The target is a YybH family protein from Saccharopolyspora erythraea: MAQQADDTAQVRELVESWARAVRDRDLDGILAHHSPDLVFYDVPEPGRFRGLDAYRRSWGEEFFPWFGDSGLFELDELEVTAGPETAFCHCVVRCAGSGPDADPAEQLDVRLTMGLARRGGQWSVVHEHHSVAAD

The starting binder is a nanobody, numbered sequentially along its chain: QVQLVESGGRLVQTGGSLRLSCAASGDTFGIFRMGWFRQAPGKEREFVAAISLLVPFKYYADSVAGRFTISRDNAKNTVALQMNSLKPEDTAIYYCAAEKATPDDGSEEYWGQGTQVTVSS

Co-folded model of the target and the binder:
């Protein structure tokens, strides 16, 4: 009972810290709690991607040029479900870019789901899914 | 399967502007990115610009950033490259390219035949 509430709070803080790292363009902070065997789906390119090298490139080479120095990246309706060894969360991420080619009137609402596992007493993101609604 | 047809290449003077267009036809479902590459005589083909068809992301080579703008036309499956402040170094054959998702989590690349851009001194 108390452990489950503590696990939920730890996972929530992990995800919110990740979002702060994105806003700060801090690649090391973005990767900090992601597993080396991460599997993720992303929006700019369909397909299944694996590992931290691909994850770092998706942020540094694809997202950040659009995001710029003052983009919007805010979590709405973050819900966390945690057991003792596994957890998942979901939210909507409101994104807006500030880069030279970004249209400030265009905002993305990205559906985010993360799957997490406890490894050596630490929570680690093992799966991450980003999607946008089809028109 | 997918055909890409470029148009708009021609001779222009240094400092001039030119607009290239590329139309995709055929089995276009699953194309998620389109863009432009170029190849000057005796050089490797190099990336110029790309645009995602899924999110509002655009990508440019450092050598063209600020001078070239990639866009989609109002009609789907057409991309354009607006080239401003042209330099002799921009002389090349410009190829349209498209990436299409495959069921095995990979992608297929499709290429046009190219259009010649020549920038004179």
């Amino acid at each position: 009972m108390a452990q489950q509430a503590d696990d939920t709070a730890q996972v929530r803080e992990l995800v919110e810290s990740w979002a702060r790292a994105v806003r700060d363009r801090d690649l090391d902070g973005i990767l900090a709690h992601h597993s080396p065997d991460l599997v993720f789906y992303d929006v700019p390119e369909p397909g299944r991607f694996r590992g931290l090298d691909a994850y770092r490139r998706s942020w540094g080479e694809e997202f950040f040029p659009w995001f710029g120095d003052s983009g919007l990246f805010e979590l709405d309706e973050l819900e966390v479900t945690a057991g003792p060894e596994t957890a998942f969360c979901h939210c909507v991420v409101r994104c807006a870019g500030s880069g030279p080619d970004a249209d400030p009137a265009e905002q993305l609402d990205v559906r985010l789901t993360m799957g997490l596992a406890r490894r050596g007493g630490q929570w680690s993101v093992v799966h991450e899914h980003h999607s946008v609604a089809a028109d | 399967q997918v055909q890409l047809v470029e148009s708009g290449g021609r001779l222009v003077q240094t400092g001039g502007s030119l607009r290239l267009s590329c139309a995709a036809s055929g089995d276009t479902f699953g194309i998620f990115r389109m863009g432009w590459f170029r190849q000057a005589p005796g050089k490797e083909r190099e990336f110029v610009a790309a645009i995602s068809l899924l999110v509002p992301f655009k990508y440019y080579a450092d050598s063209v950033a600020g001078r070239f703008t990639i866009s989609r036309d109002n009609a789907k499956n057409t991309v354009a490259l607006q080239m401003n402040s042209l330099k002799p170094e921009d002389t090349a054959i410009y190829y349209c390219a498209a990436e299409k998702a495959t069921p095995d989590d990979g992608s297929e690349e499709y290429w046009g035949q190219g259009t010649q851009v020549t920038v004179s001194s």

Every structure and binding outcome described here is a computational prediction, not a measurement.

Round 1 makes two swaps in the binder's CDR2, V55T and Y59W. V55 rests against target V43, P44 and L108, while Y59 only grazes P44, E61 and E62. The predicted interface is better than that of the starting design, and this variant becomes the running best. T55 keeps V43 and L108, and W59 lies against target P44, E62 and P65, hydrogen bonding to the E62 backbone. Binder K58 and Y60 add polar bonds to target D101. The larger ring and its NH plausibly help, though neither swap is tested alone.

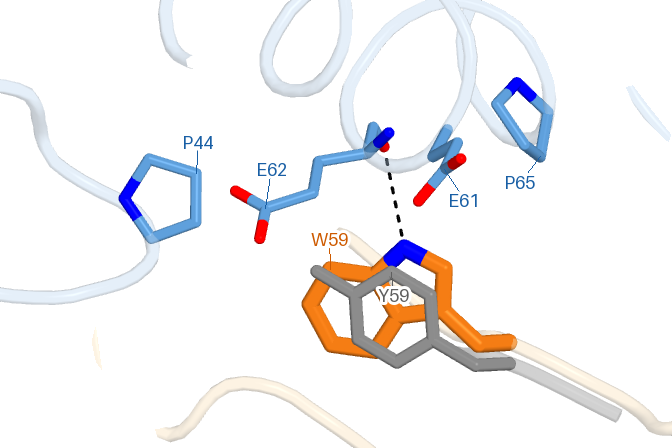
Y59W beside target P44, E61, E62 and P65, with the old side chain gray, the new one orange and target residues blue. Throughout, dashed lines are the polar contacts of just the one model drawn; a bond that most other predictions lack is treated as absent in the text.

Round 2 tries P56R, replacing a proline that contacts target W66 and L108. Compared with the running best, it produces far looser predicted binding. No reliable pose emerges, but a long, charged side chain may suit this hydrophobic spot poorly, or the loop may need proline's rigidity.

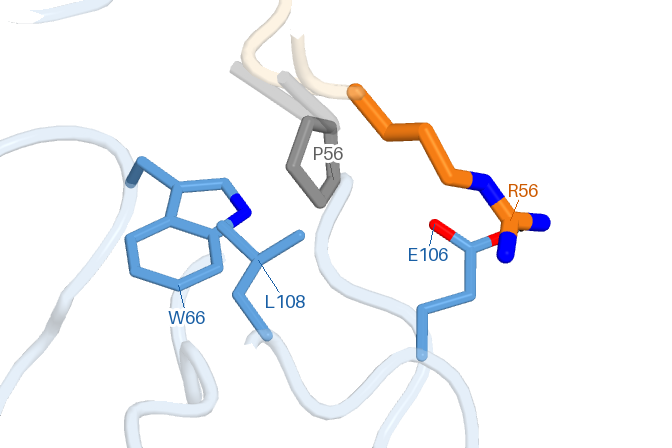
P56R near target W66, E106 and L108.

Round 3 pairs F32L with P56D. F32, in CDR1, leans on target E45 and P46, and P56 on W66 and L108. The variant is predicted to be a much weaker binder than the running best. It cannot be placed with confidence. Losing the proline is again a suspect, although F32L may contribute.

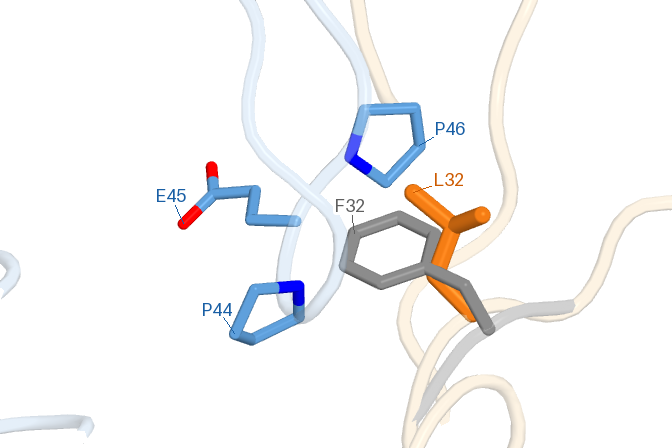
F32L laid onto the earlier design's pose, with target P44, E45 and P46.

Round 4 combines R33W and F57H. R33 forms a salt bridge with target E45, and F57 sits among target P44, F63, W66 and L108. The pair is a large loss for modelled binding. The pose is uncertain, and either removing the charge pair or putting a polar ring in a hydrophobic patch could be responsible.

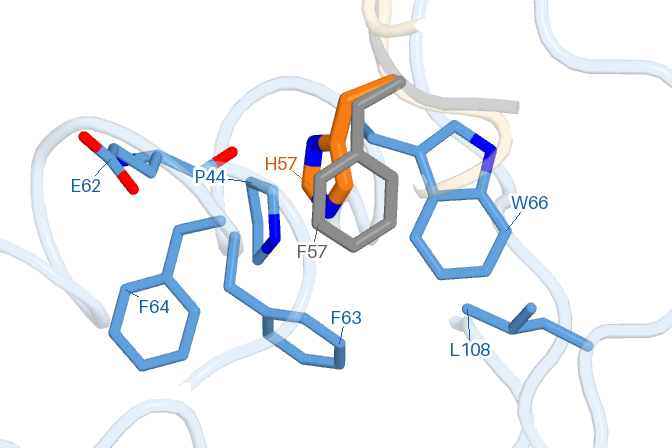
F57H laid onto the earlier design's pose, with target P44, E62, F63, W66 and L108.

Round 5 makes T55I and F57L. T55 touches target V43 and L108, next to the patch that F57 covers. In sum, the prediction is a major setback. With no dependable pose, contacts cannot explain why these two hydrophobic replacements fare so badly.

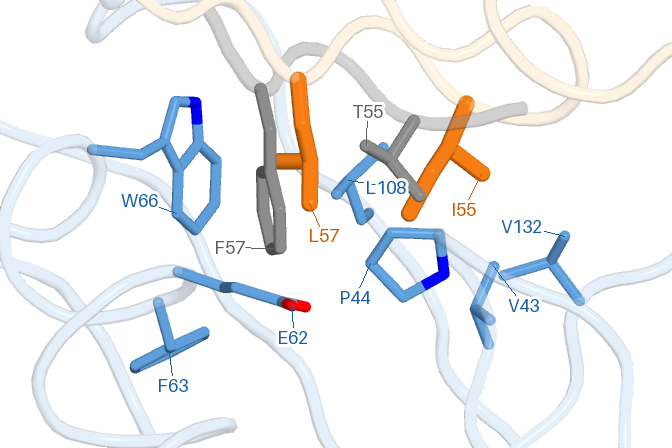
F57L and T55I among target V43, P44, F63, W66 and L108.

Round 6 tests F57L alone, removing the ring that meets target P44, F63, W66 and L108. The computed interface is worse than that of the running best. L57 holds only P44 and W66, and binder K58 loses its salt bridge to target D101, although binder D105 gains one to target R48. Leucine may lack the reach for this patch. The milder drop suggests that T55I added to the harm in round 5.

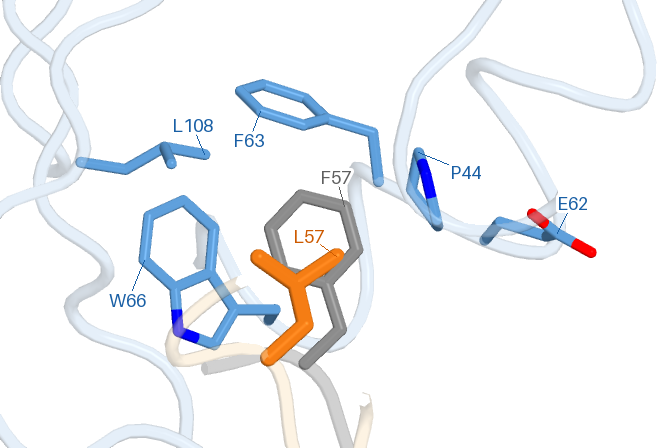
F57L facing target P44, E62, F63, W66 and L108.

Round 7 joins F57M with D105F. F57 occupies the same hydrophobic patch, while D105, in CDR3, only brushes target G47 and R48. Together the swaps produce tighter predicted binding, and both are carried forward. M57 reaches target P44, F63 and W66, and F105 settles against G47 and R48. Flexible methionine may fit where branched leucine does not, and the new ring adds contact, but the credit cannot be divided.

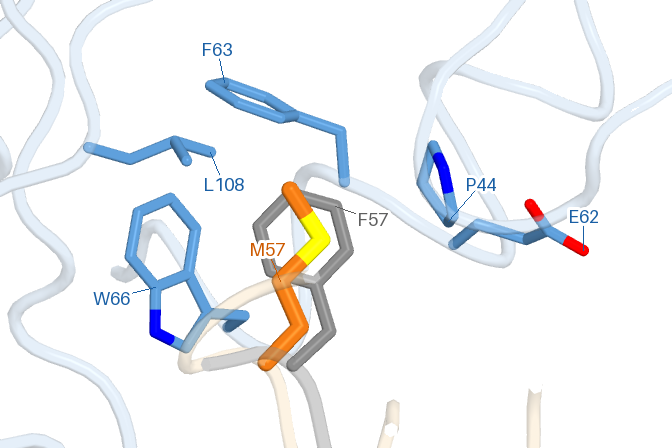
F57M with target P44, E62, F63, W66 and L108.

Round 8 tries F32W and P56D. F32 contacts target E45 and P46, and P56 now lies against target E106 and L108. This variant is expected to be a far weaker binder than the running best. W32 adds target P44, but D56 loses L108 and scarcely meets E106, and binder R33 loses its bridge to target E45. Aspartate may be repelled by E106 or may loosen the loop, though its effect is not isolated.

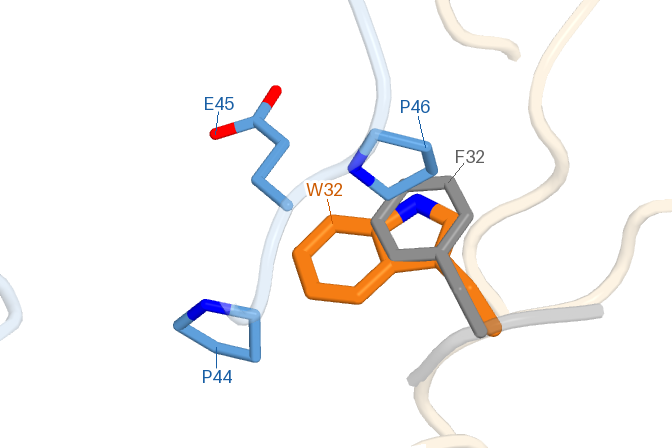
F32W beside target P44, E45 and P46.

Round 9 makes T55P, at a threonine touching target V43 and L108. The swap is a predicted gain for binding and joins the running best. P55 keeps both contacts and adds target P44 and V132. Binder S52 now meets P44, and binder L54 reaches V132 and A134, while P56 gives up its contacts and M57 leaves target F63. Proline probably sets CDR2 in a shape that suits this nonpolar surface.

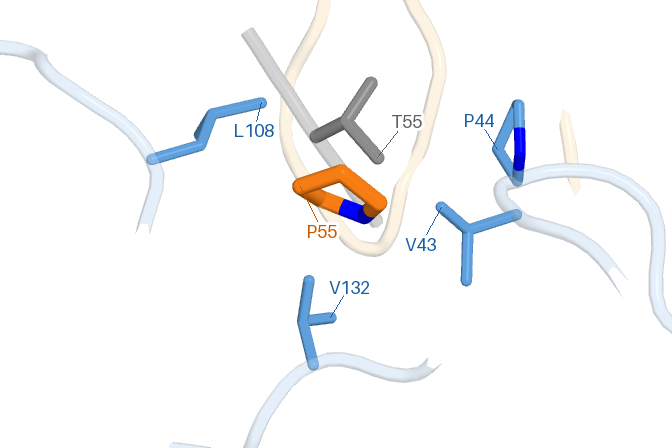
T55P among target V43, P44, L108 and V132.

Round 10 combines F32L with M57F. F32 covers target E45 and P46, and M57 sits against P44, W66 and L108. Overall, this is a severe computed setback. The pose shifts, with L32 keeping only P46 and F57 meeting P44, E62, F63 and W66. Binder R33 loses its salt bridge, by now made with target E62, and the contacts from binder L54 to A134 and P55 to V132 disappear. Either swap could be unseating the nanobody.

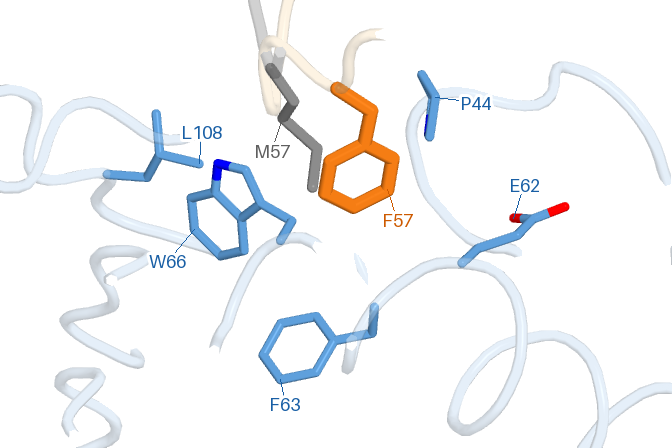
M57F near target P44, E62, F63, W66 and L108.

Round 11 restores two starting residues with W59Y and F105D. W59 contacts target P44, P65 and W66 and bonds to the E62 backbone, while F105 rests on G47 and R48. The modelled interface is worse than that of the running best. Y59 retains only W66, whereas D105 keeps both neighbours and hydrogen bonds to the R48 backbone. That points to position 59 as the likelier cause.

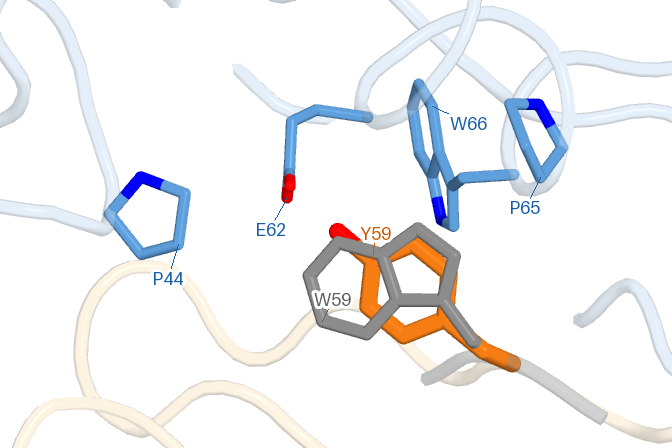
W59Y beside target P44, E62, P65 and W66.

Round 12 makes M57L and F105W. M57 spans target P44, W66 and L108, and F105 lies along G47 and R48. Against the running best, the pair gives much looser predicted binding. W105 keeps the same partners, but L57 touches W66 alone. This echoes leucine's poor coverage in round 6, although a cost from the bulkier W105 cannot be excluded.

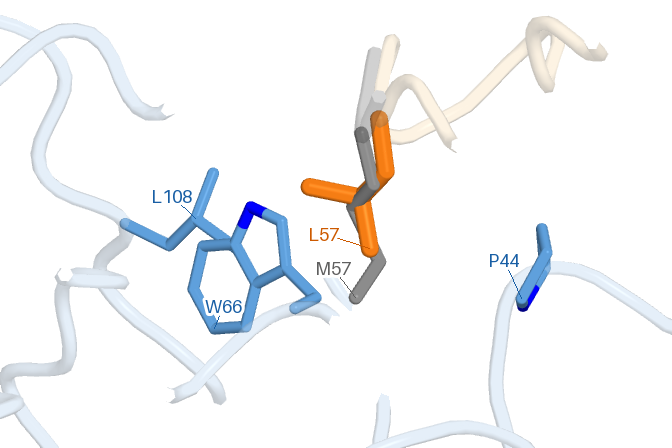
M57L with target P44, W66 and L108.

Round 13 takes W59Y by itself, replacing the indole that meets target P44, P65, W66 and the E62 backbone. The variant is predicted to be a far weaker binder than the running best. Y59 merely skims P44 and E62, so tryptophan's broad face and hydrogen bond appear important. The smaller drop in round 11 hints that D105 partly compensated there.

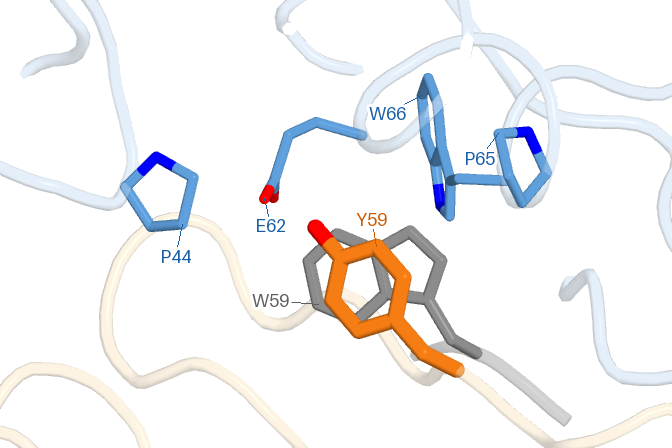
W59Y facing target P44, E62, P65 and W66.

Round 14 pairs S52E with L54V. S52 touches target P44, and L54 touches V132 and A134. The pair is a heavy loss for computed binding. No trustworthy pose results. Glutamate may be too large and charged for the space by P44, or valine too short to replace leucine.

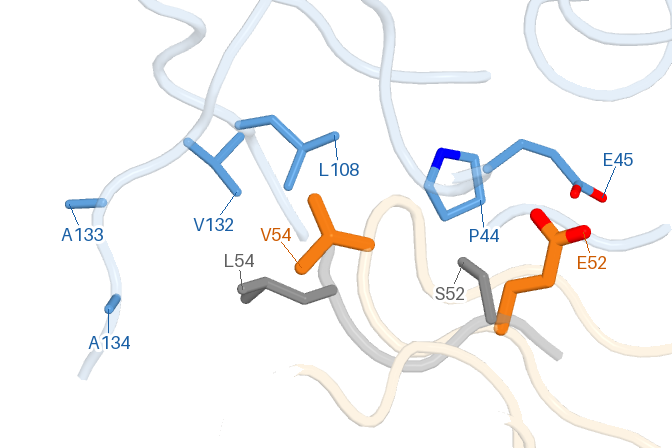
L54V and S52E near target P44, E45, L108, V132 and A134.

Round 15 tries F32N and P55F. F32 lies on target E45 and P46, and P55 nestles among V43, P44, L108 and V132. The prediction amounts to a large setback. The binder's placement is unresolved. Phenylalanine may crowd the site or relax the loop, while asparagine removes a ring that covered P46.

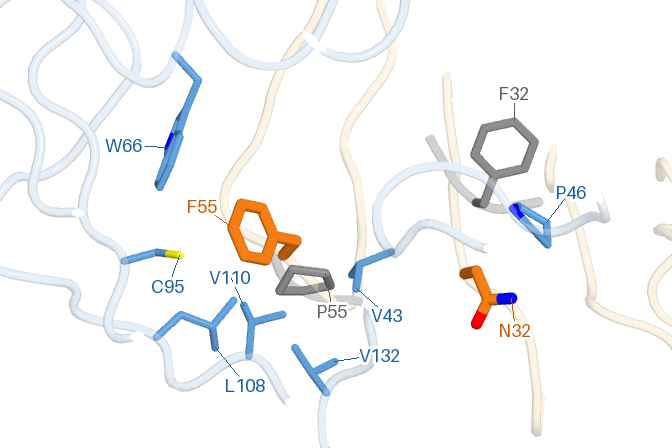
P55F and F32N with target V43, P46, W66, L108 and V132.

Round 16 makes F105E, where the ring contacts target G47 and R48. The predicted interface is about equal to that of the running best, which keeps F105. E105 leaves G47 but stays against R48 and forms a salt bridge with it. Charge pairing seems to make up for the lost aromatic packing.

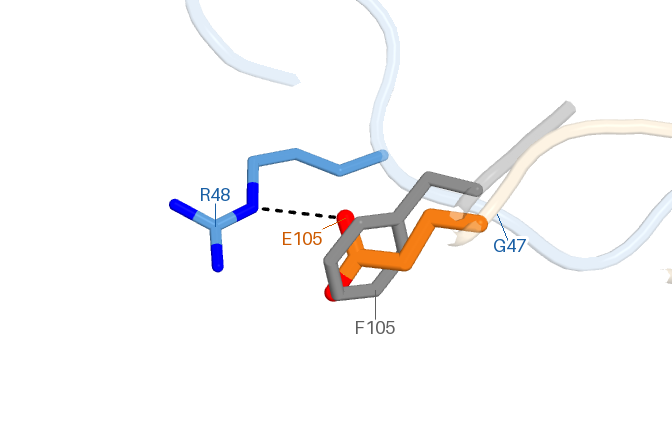
F105E beside target G47 and R48.

Round 17 combines W59F and A101V. W59 engages target P44, P65, W66 and the E62 backbone, and binder A101 touches target P46. The swaps produce far looser modelled binding than the running best. V101 still meets P46, but F59 keeps only W66 and has no side-chain hydrogen bond donor. The resemblance to W59Y implicates position 59, though A101V is not tested separately.

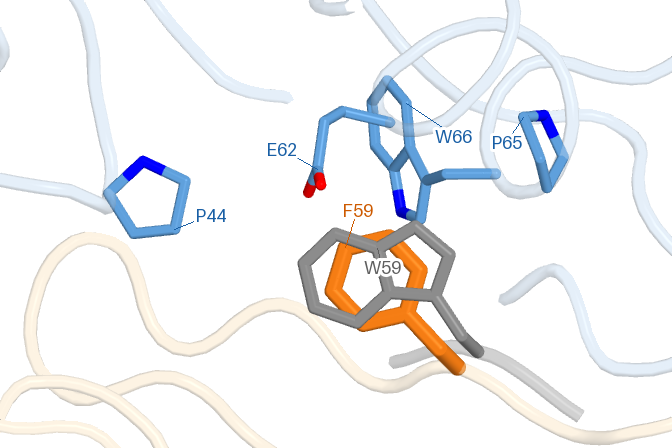
W59F near target P44, E62, P65 and W66.

The best design overall comes from round 9. It differs from the start by V55P, F57M, Y59W and D105F, is predicted to bind far better, and has a confidently modelled interface.

Its sequence is: QVQLVESGGRLVQTGGSLRLSCAASGDTFGIFRMGWFRQAPGKEREFVAAISLLPPMKWYADSVAGRFTISRDNAKNTVALQMNSLKPEDTAIYYCAAEKATPDFGSEEYWGQGTQVTVSS

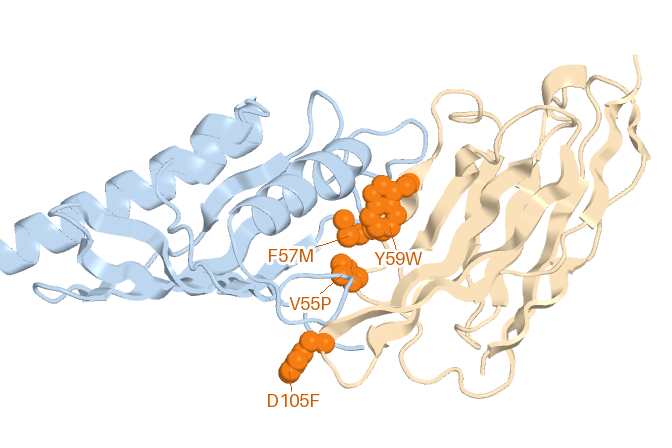
The whole final complex, with the target pale blue, the binder pale orange and side chains that differ from the start as orange spheres.

For this target, the predictions favor a CDR2 that closely covers the nonpolar surface formed by target V43, P44, P65, W66, L108 and V132. The clearest preferences are tryptophan at binder position 59, which combines broad packing with a hydrogen bond to the target E62 backbone, and compact, rigid proline at 55. Position 57 suits a hydrophobic side chain with reach, methionine in the best design. Position 105 is more tolerant, engaging target R48 through either phenylalanine or glutamate.

The predictions also favor keeping binder P56, along with F32 against target P46, R33 paired with a target glutamate, small S52 by target P44, and L54 by target V132 and A134, though the evidence for those last four comes only from paired swaps. They argue against smaller rings at 59, leucine at 57 and charged residues at 56.